Scientist: How does a binder grip a site where greasy side chains lie among charges that prefer water? Our target is a helix-turn-helix domain protein from Clostridioides, and the binder has 65 residues.

Target: MSEKDGIIRLNLIELRKILKLTQEEMSASLKISRSNYGNIETGKVGLTERVKSDICDIYNVNKEWLETGTGEIFSKESNCGKKIN

Starting binder: SILEALRDFLGDDEVYEALRAQVEADGADDDDDIEATADLFIYKNFGLKKVEEASAVIDRAKAAS

The two are predicted to dock like this:
């Protein structure tokens, strides 16, 4: 089992707690069912690249942090998928 | 319950009480949110490996309730 997959869901849970959102509120923002979102947080369903991008865009989150837990949680600029160099 | 099953898994009453306090503070009152809260708590205190071990305990507790 990849540690990367296990850590991403845990970072997602941390993000939601920081934002003070319920699972229902966050799933609604991401336009997925609450049931599907709950399965993502428990690791039963994988976090797709589309959902990761939506999280970064909607909540202004650094993709690097979401994937690794390193760096700043929130972007000061919209840098998700933009800055290559 | 999920929390009671984790009490034996954690093996330390101080850790267990800290988890209960965190669940209450977060307002987690359904099994999915309690599981998520517990996973994050265990991750922050023990690391990813412990979370993976706890998953089986949590799944069994959810099936038993």
């Amino acid at each position: 089992m990849s540690e990367k997959d296990g850590i991403i869901r845990l970072n997602l849970i941390e993000l939601r707690k920081i934002l003070k959102l319920t699972q229902e509120e966050m799933s609604a923002s991401l336009k997925i069912s609450r049931s599907n979102y709950g399965n993502i947080e428990t690791g039963k369903v994988g976090l797709t690249e589309r959902v990761k991008s939506d999280i970064c865009d909607i909540y202004n989150v650094n993709k690097e942090w979401l994937e690794t837990g390193t760096g700043e949680i929130f972007s000061k600029e919209s840098n998700c998928g933009k800055k290559i160099n | 319950s999920i929390l009671e099953a984790l009490r034996d898994f954690l093996g330390d009453d101080e850790v267990y009480e800290a988890l209960r306090a965190q669940v209450e503070a977060d307002g987690a009152d359904d099994d999915d949110d309690i599981e998520a809260t517990a996973d994050l708590f265990i991750y922050k205190n023990f690391g990813l490996k412990k979370v993976e071990e706890a998953s089986a305990v949590i799944d069994r507790a959810k099936a038993a309730s």

Colleague: It has to balance burial against charge pairing. However plausible they sound, the structures and outcomes here are all computed, not measured.

Scientist: Binder Asp33 forms salt bridges with target Arg16 and Lys17, and Asp39 with target Arg9. Would Asp33Tyr+Asp39Met strengthen the predicted grip?

Colleague: No, it weakens it greatly. The binder shifts, putting Tyr33 against target Lys20 and Leu21, and Met39 against target Ile13. The lost charge pairs probably help align the helix.

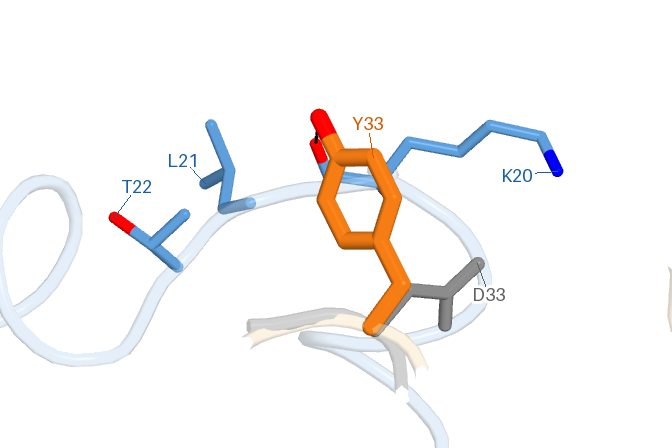
Asp33Tyr near target Lys20 and Leu21 in the new pose, with the old side chain gray, the new orange and target residues blue. Here and below, any dashes link polar atoms that lie close in one sampled model; a bond that most other predictions lack is treated as absent in the text.

Scientist: Binder Leu48 rests on target Gly6, while Ser55 grazes target Arg9. Is Leu48Glu+Ser55Lys a predicted improvement or regression?

Colleague: A large regression, with no reliable binding position. Putting charge at a nonpolar contact may be costly.

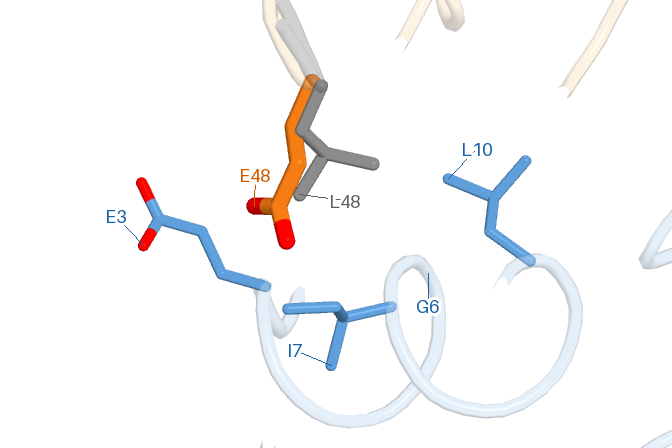
Leu48Glu overlaid on the earlier pose, near target Glu3 and Gly6.

Scientist: Binder Val51 touches target Leu10, and Lys62 sits near target Lys44. Is Leu48Gln+Val51Leu+Lys62Arg predicted to bind more strongly?

Colleague: No, it appears far weaker, and its placement is uncertain. Lost hydrophobic contact or crowding could be responsible.

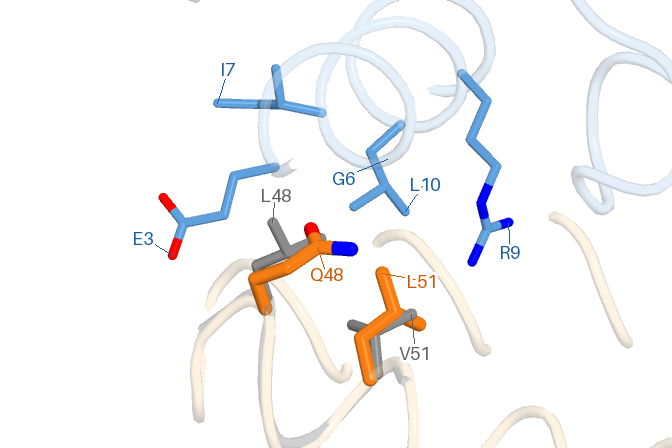
Leu48Gln+Val51Leu overlaid on the earlier pose, near target Gly6 and Leu10.

Scientist: Asp30, in a binder loop, pairs with target Arg34, while Asp32 brushes target Gln23. Would Asp30Gly+Asp32Asn tighten the modelled grip?

Colleague: Yes, and this candidate becomes the incumbent, the design that further mutations build on. Asn32 hydrogen-bonds to target Gln23 and the Gly38 backbone, while binder Asp29 takes over target Arg34. The amide may help because it can donate hydrogen bonds, though the glycine could matter too.

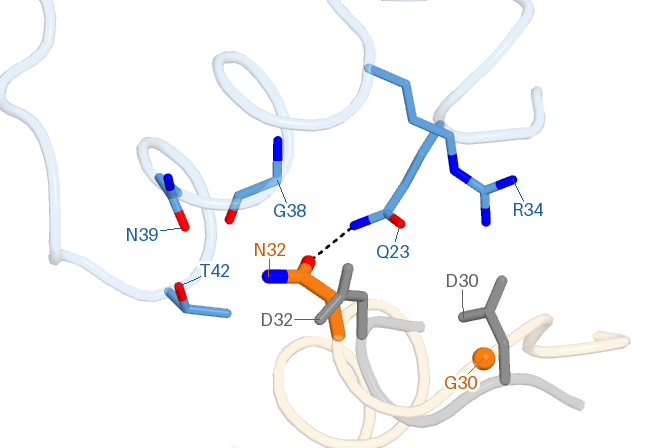
Asp30Gly+Asp32Asn with target Gln23, Arg34 and Gly38.

Scientist: In the binder's third helix, Ala36 touches target Ile13 and Glu41, and Leu40 touches target Ile13 and Glu14. Does Ala36Gly+Leu40Phe+Leu48Gln improve on the incumbent or fall behind?

Colleague: Predicted binding falls far behind, with no dependable pose. Glycine may loosen the helix, and phenylalanine may fit poorly.

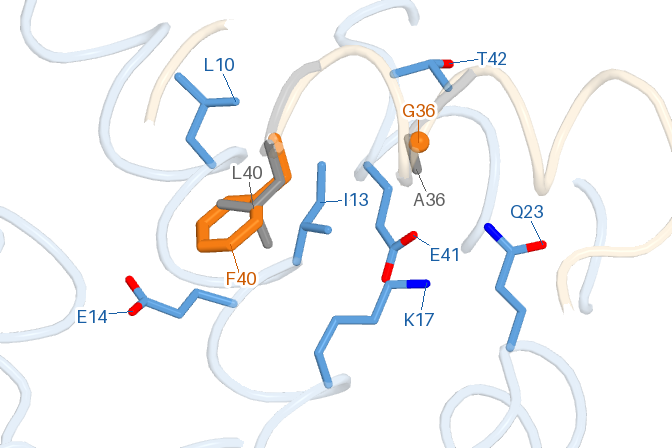
Ala36Gly+Leu40Phe overlaid on the earlier pose, near target Ile13, Glu14 and Glu41.

Scientist: Binder Asn32 has those hydrogen bonds, while Glu52 has no steady partner. Is Asn32Asp+Leu40Gln+Glu52Lys expected to bind more strongly?

Colleague: No, much more weakly, and it finds no convincing position. It plausibly suffers from losing both the donor at 32 and the greasy side chain at 40.

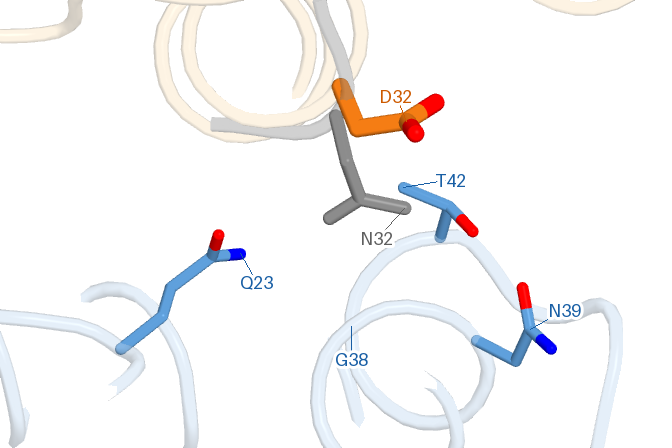
Asn32Asp overlaid on the earlier pose, near target Gln23 and Gly38.

Scientist: Binder Asp26, like Asp33, pairs with target Lys17, and Tyr43 lies against target Leu10. Would Asp26Leu+Asp33Ser+Tyr43Ala strengthen the hold?

Colleague: No, the computed hold is far weaker and the pose unresolved. Removing the acids and the ring probably sacrifices both attraction and packing.

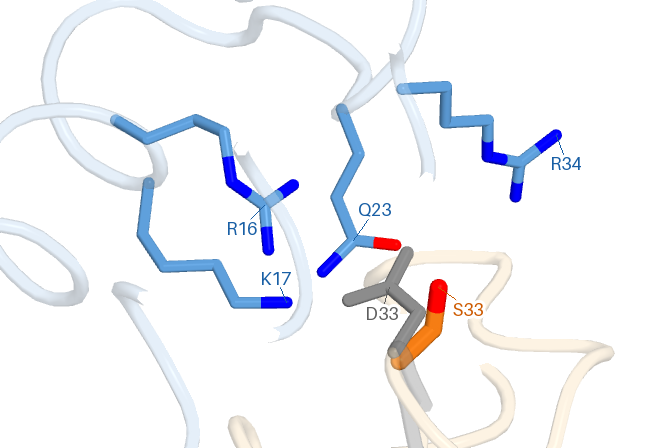
Asp33Ser overlaid on the earlier pose, near target Arg16 and Lys17.

Scientist: Asp26Gln+Asp39Tyr+Val51Asn replaces partners of target Lys17 and Arg9, plus a valine now just skimming target Leu10. Improvement or regression?

Colleague: A severe predicted regression, without a trustworthy placement. Lost salt bridges are a likely cause, though no mutation is isolated.

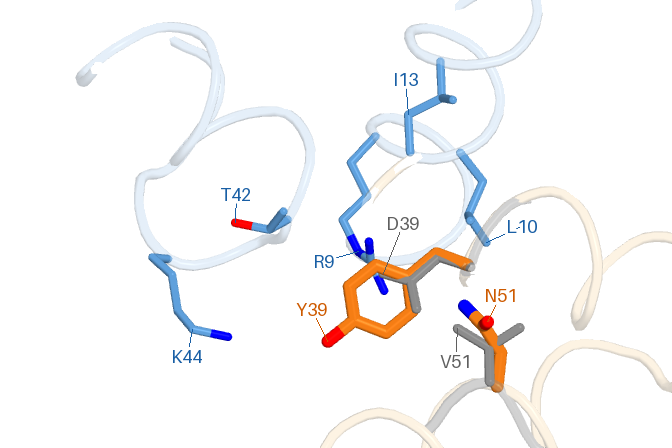
Asp39Tyr+Val51Asn overlaid on the earlier pose, near target Arg9 and Leu10.

Scientist: Binder Thr37 hydrogen-bonds to target Lys17. Is Asn32Arg+Thr37Trp+Leu40Ile predicted to bind more tightly?

Colleague: No, it appears far weaker. Arg32 hydrogen-bonds to target Ser35, Trp37 covers target Ile13, Arg16 and Lys17, and Ile40 meets target Leu10 and Ile13. But target Lys17 loses its hydrogen bond and its bridge to binder Asp33, which the added bulk apparently cannot replace.

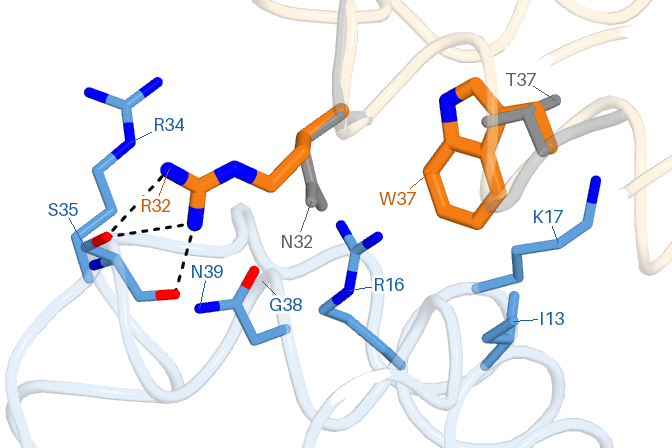
Asn32Arg+Thr37Trp with target Ile13, Lys17 and Ser35.

Scientist: Ala36Glu+Asp39Leu+Leu48Lys changes residues facing target Ile13, Arg9 and Gly6, respectively. Is that a step forward or back?

Colleague: A long step back in predicted binding, with no clear pose. Glu36 may crowd the interface and repel target Glu41, while leucine cannot pair with target Arg9.

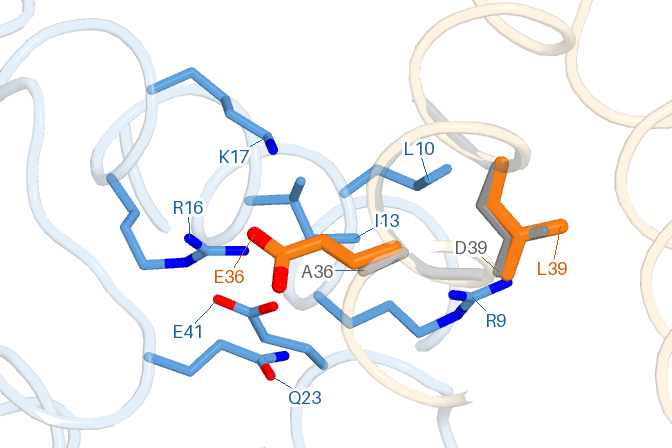
Ala36Glu+Asp39Leu overlaid on the earlier pose, near target Arg9, Ile13 and Glu41.

Scientist: Binder Glu35 touches target Thr42 and pairs with target Lys44, while Ser55 still grazes target Arg9. Is Glu35Gln+Ser55Leu predicted to bind more strongly?

Colleague: No, it appears comparable, so the incumbent stays. Gln35 keeps the packing without the salt bridge, and Leu55 scarcely reaches target Arg9. Binder Asn32 trades its hydrogen bonds for contact with target Thr42. That salt bridge seems dispensable here.

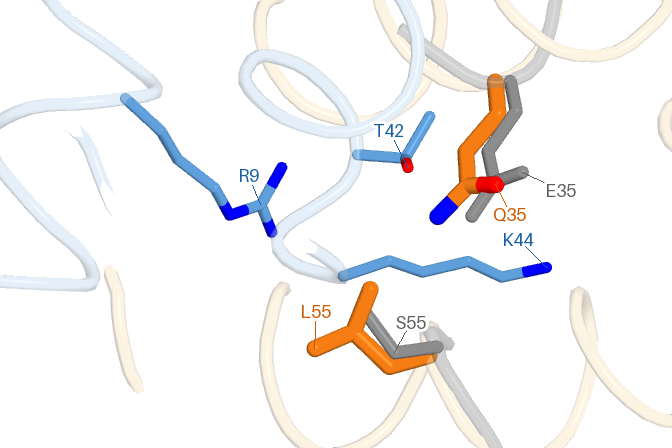
Glu35Gln+Ser55Leu with target Arg9, Thr42 and Lys44.

Scientist: Binder Asp29 holds target Arg34 through a salt bridge and a backbone hydrogen bond. Would Asp29Ser+Glu35Lys strengthen the grip?

Colleague: No, the predicted grip weakens. Ser29 lets go, and binder Asn32 loses its hydrogen bonds. Lys35 bonds to the backbone of target Thr42 but approaches target Arg9, so repulsion may add to those losses.

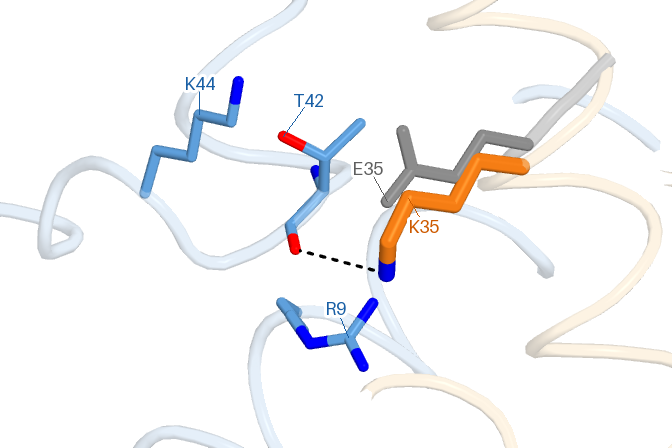
Glu35Lys with target Arg9, Thr42 and Lys44.

Scientist: The binder's own Lys44 pairs with target Glu14, which binder Leu40 also touches. Is Leu40Gln+Lys44Arg+Leu48Asn an improvement or a regression?

Colleague: A large computed regression, leaving the placement in doubt. Arginine keeps the charge, so I suspect the loss of the leucines.

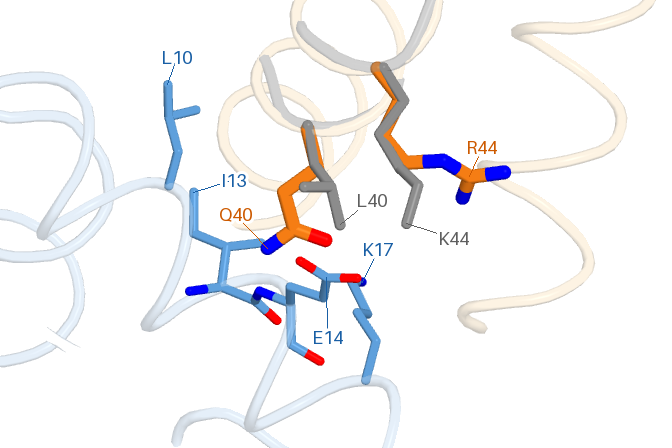
Leu40Gln+Lys44Arg overlaid on the earlier pose, near target Ile13 and Glu14.

Scientist: Asp33Gly+Ala36Lys+Leu40Lys alters the partner of target Arg16 and residues around target Ile13. Should we expect stronger binding?

Colleague: No, it is modelled as far weaker, with no credible pose. Burying lysines against isoleucine is probably expensive, especially with the nearby acid gone.

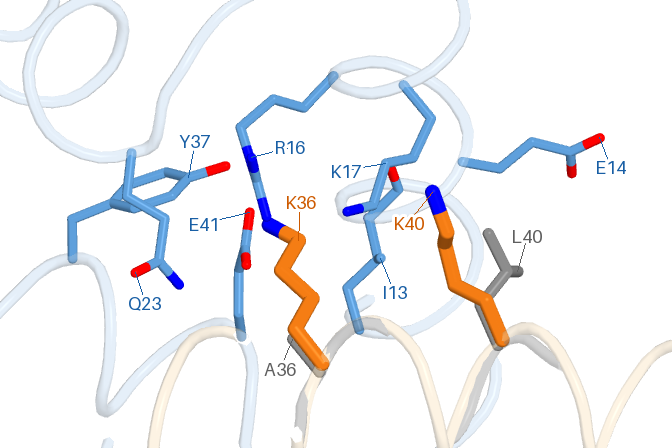
Ala36Lys+Leu40Lys overlaid on the earlier pose, near target Ile13, Arg16 and Lys17.

Scientist: Binder Leu40, Tyr43 and Leu48 cover target Ile13, Leu10 and Gly6. Would Leu40Tyr+Tyr43Val+Leu48Tyr firm up the grip?

Colleague: No, predicted binding drops sharply. Tyr40 contacts target Ile13, Glu14 and Lys17, Val43 keeps target Leu10, and Tyr48 lies on target Ile7 and Leu10, hydrogen-bonding to target Asn11. Binder Asp33 loses its bridge to target Lys17, but the contacts hardly explain so large a drop.

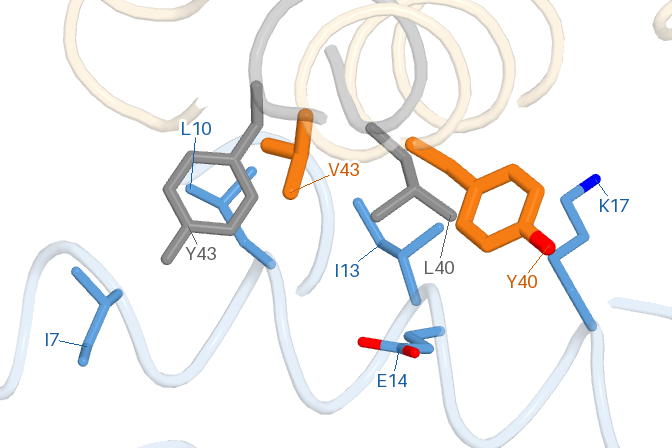
Leu40Tyr+Tyr43Val with target Leu10, Ile13 and Lys17.

Scientist: Asp26Glu+Asp29Tyr+Leu48Lys changes partners of target Lys17, Arg34 and Gly6. Is it better or worse than the incumbent?

Colleague: Worse in predicted binding. Glu26 keeps its salt bridge, and Lys48 lies along target Glu3, Gly6 and Ile7. Tyr29 only brushes target Arg34 and binder Asn32 loses its hydrogen bonds, suggesting trouble around the loop.

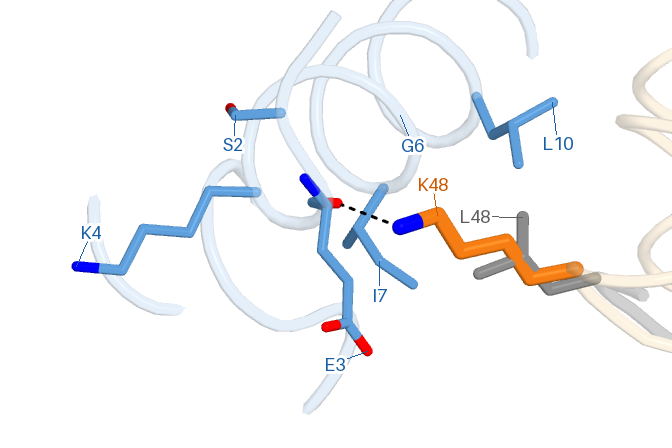
Leu48Lys with target Glu3, Gly6 and Ile7.

Scientist: Binder Lys62, in the fourth helix, still lies near target Lys44, the partner of binder Glu35. Is Glu35Gln+Ser55Leu+Lys62Leu predicted to bind more strongly?

Colleague: Yes, it appears stronger and becomes the incumbent. Gln35 touches target Thr42, Leu55 grazes target Arg9, and Leu62 has no steady contact. Since Glu35Gln+Ser55Leu alone is on par, Lys62Leu makes the difference here, probably by removing repulsion between the lysines.

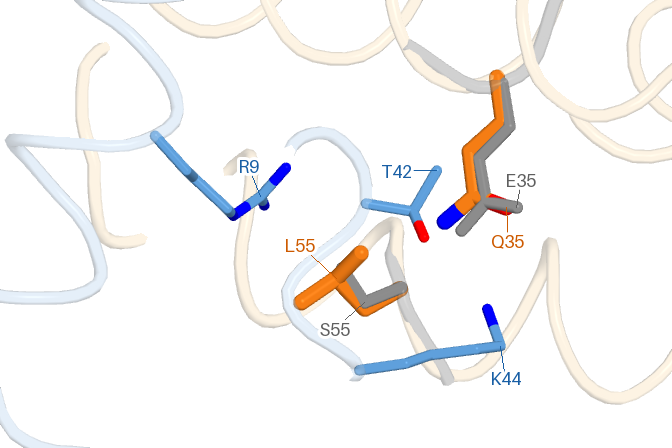
Glu35Gln+Ser55Leu beside target Arg9, Thr42 and Lys44.

Scientist: Binder Asp8, in the first helix, and Phe41, in the third, lack steady target contacts, while Val51 skims target Arg9 and Leu10. Would Asp8Pro+Phe41Trp+Val51Ala strengthen the grip?

Colleague: Yes, predicted binding strengthens, and all three are kept. Pro8 and Trp41 make no lasting contact, and Ala51 just reaches target Leu10. Elsewhere, target Thr42 gains a hydrogen bond from binder Asn32 and contact with Leu55, and binder Leu48 settles on target Gly6, although Asp26 releases target Lys17. The effect may be indirect, through repacking of the binder.

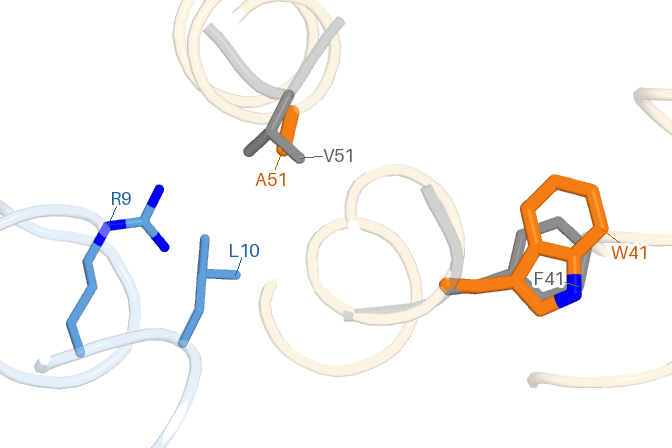
Phe41Trp+Val51Ala with target Arg9 and Leu10.

Scientist: Which design comes out best overall?

Colleague: That one, with a confidently modelled interface and far better predicted binding than the start. It carries Asp8Pro+Asp30Gly+Asp32Asn+Glu35Gln+Phe41Trp+Val51Ala+Ser55Leu+Lys62Leu.

Final binder: SILEALRPFLGDDEVYEALRAQVEADGADGDNDIQATADLWIYKNFGLKKAEEALAVIDRALAAS

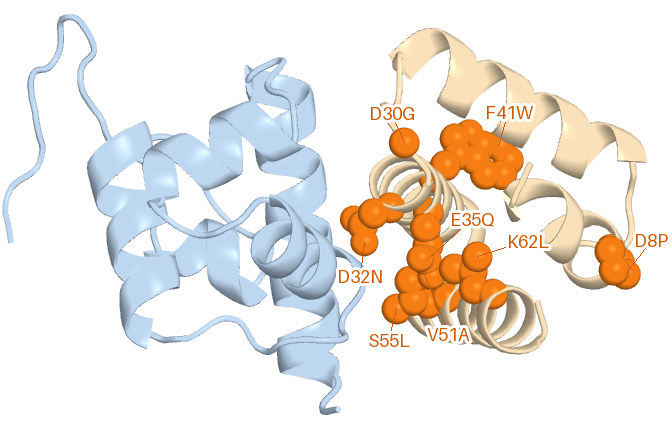
The whole final complex, with the target pale blue, the binder pale orange and side chains that differ from the start as orange spheres.

Scientist: So what does this target want from a binder?

Colleague: The predictions favor a hydrophobic strip over target Ile13, Leu10 and Gly6, made of the binder's small Ala36, aliphatic Leu40 and Leu48, and aromatic Tyr43. Around it they favor matched charges: binder Asp29 with target Arg34, Asp33 with target Arg16 and Lys17, Asp39 with target Arg9, Lys44 with target Glu14, and Asp59 with target Lys44. Neutral hydrogen bonders complete the site, with Asn32 meeting target Gln23, Gly38 and Thr42, and Thr37 meeting target Lys17.

They disfavor positive charge at binder position 62, stripping the acids at 29, 33 or 39, charging position 36, and polar or aromatic replacements at 40 and 48. Because the mutations come in groups, most of these preferences are inferences, and the one at 62 is the best isolated.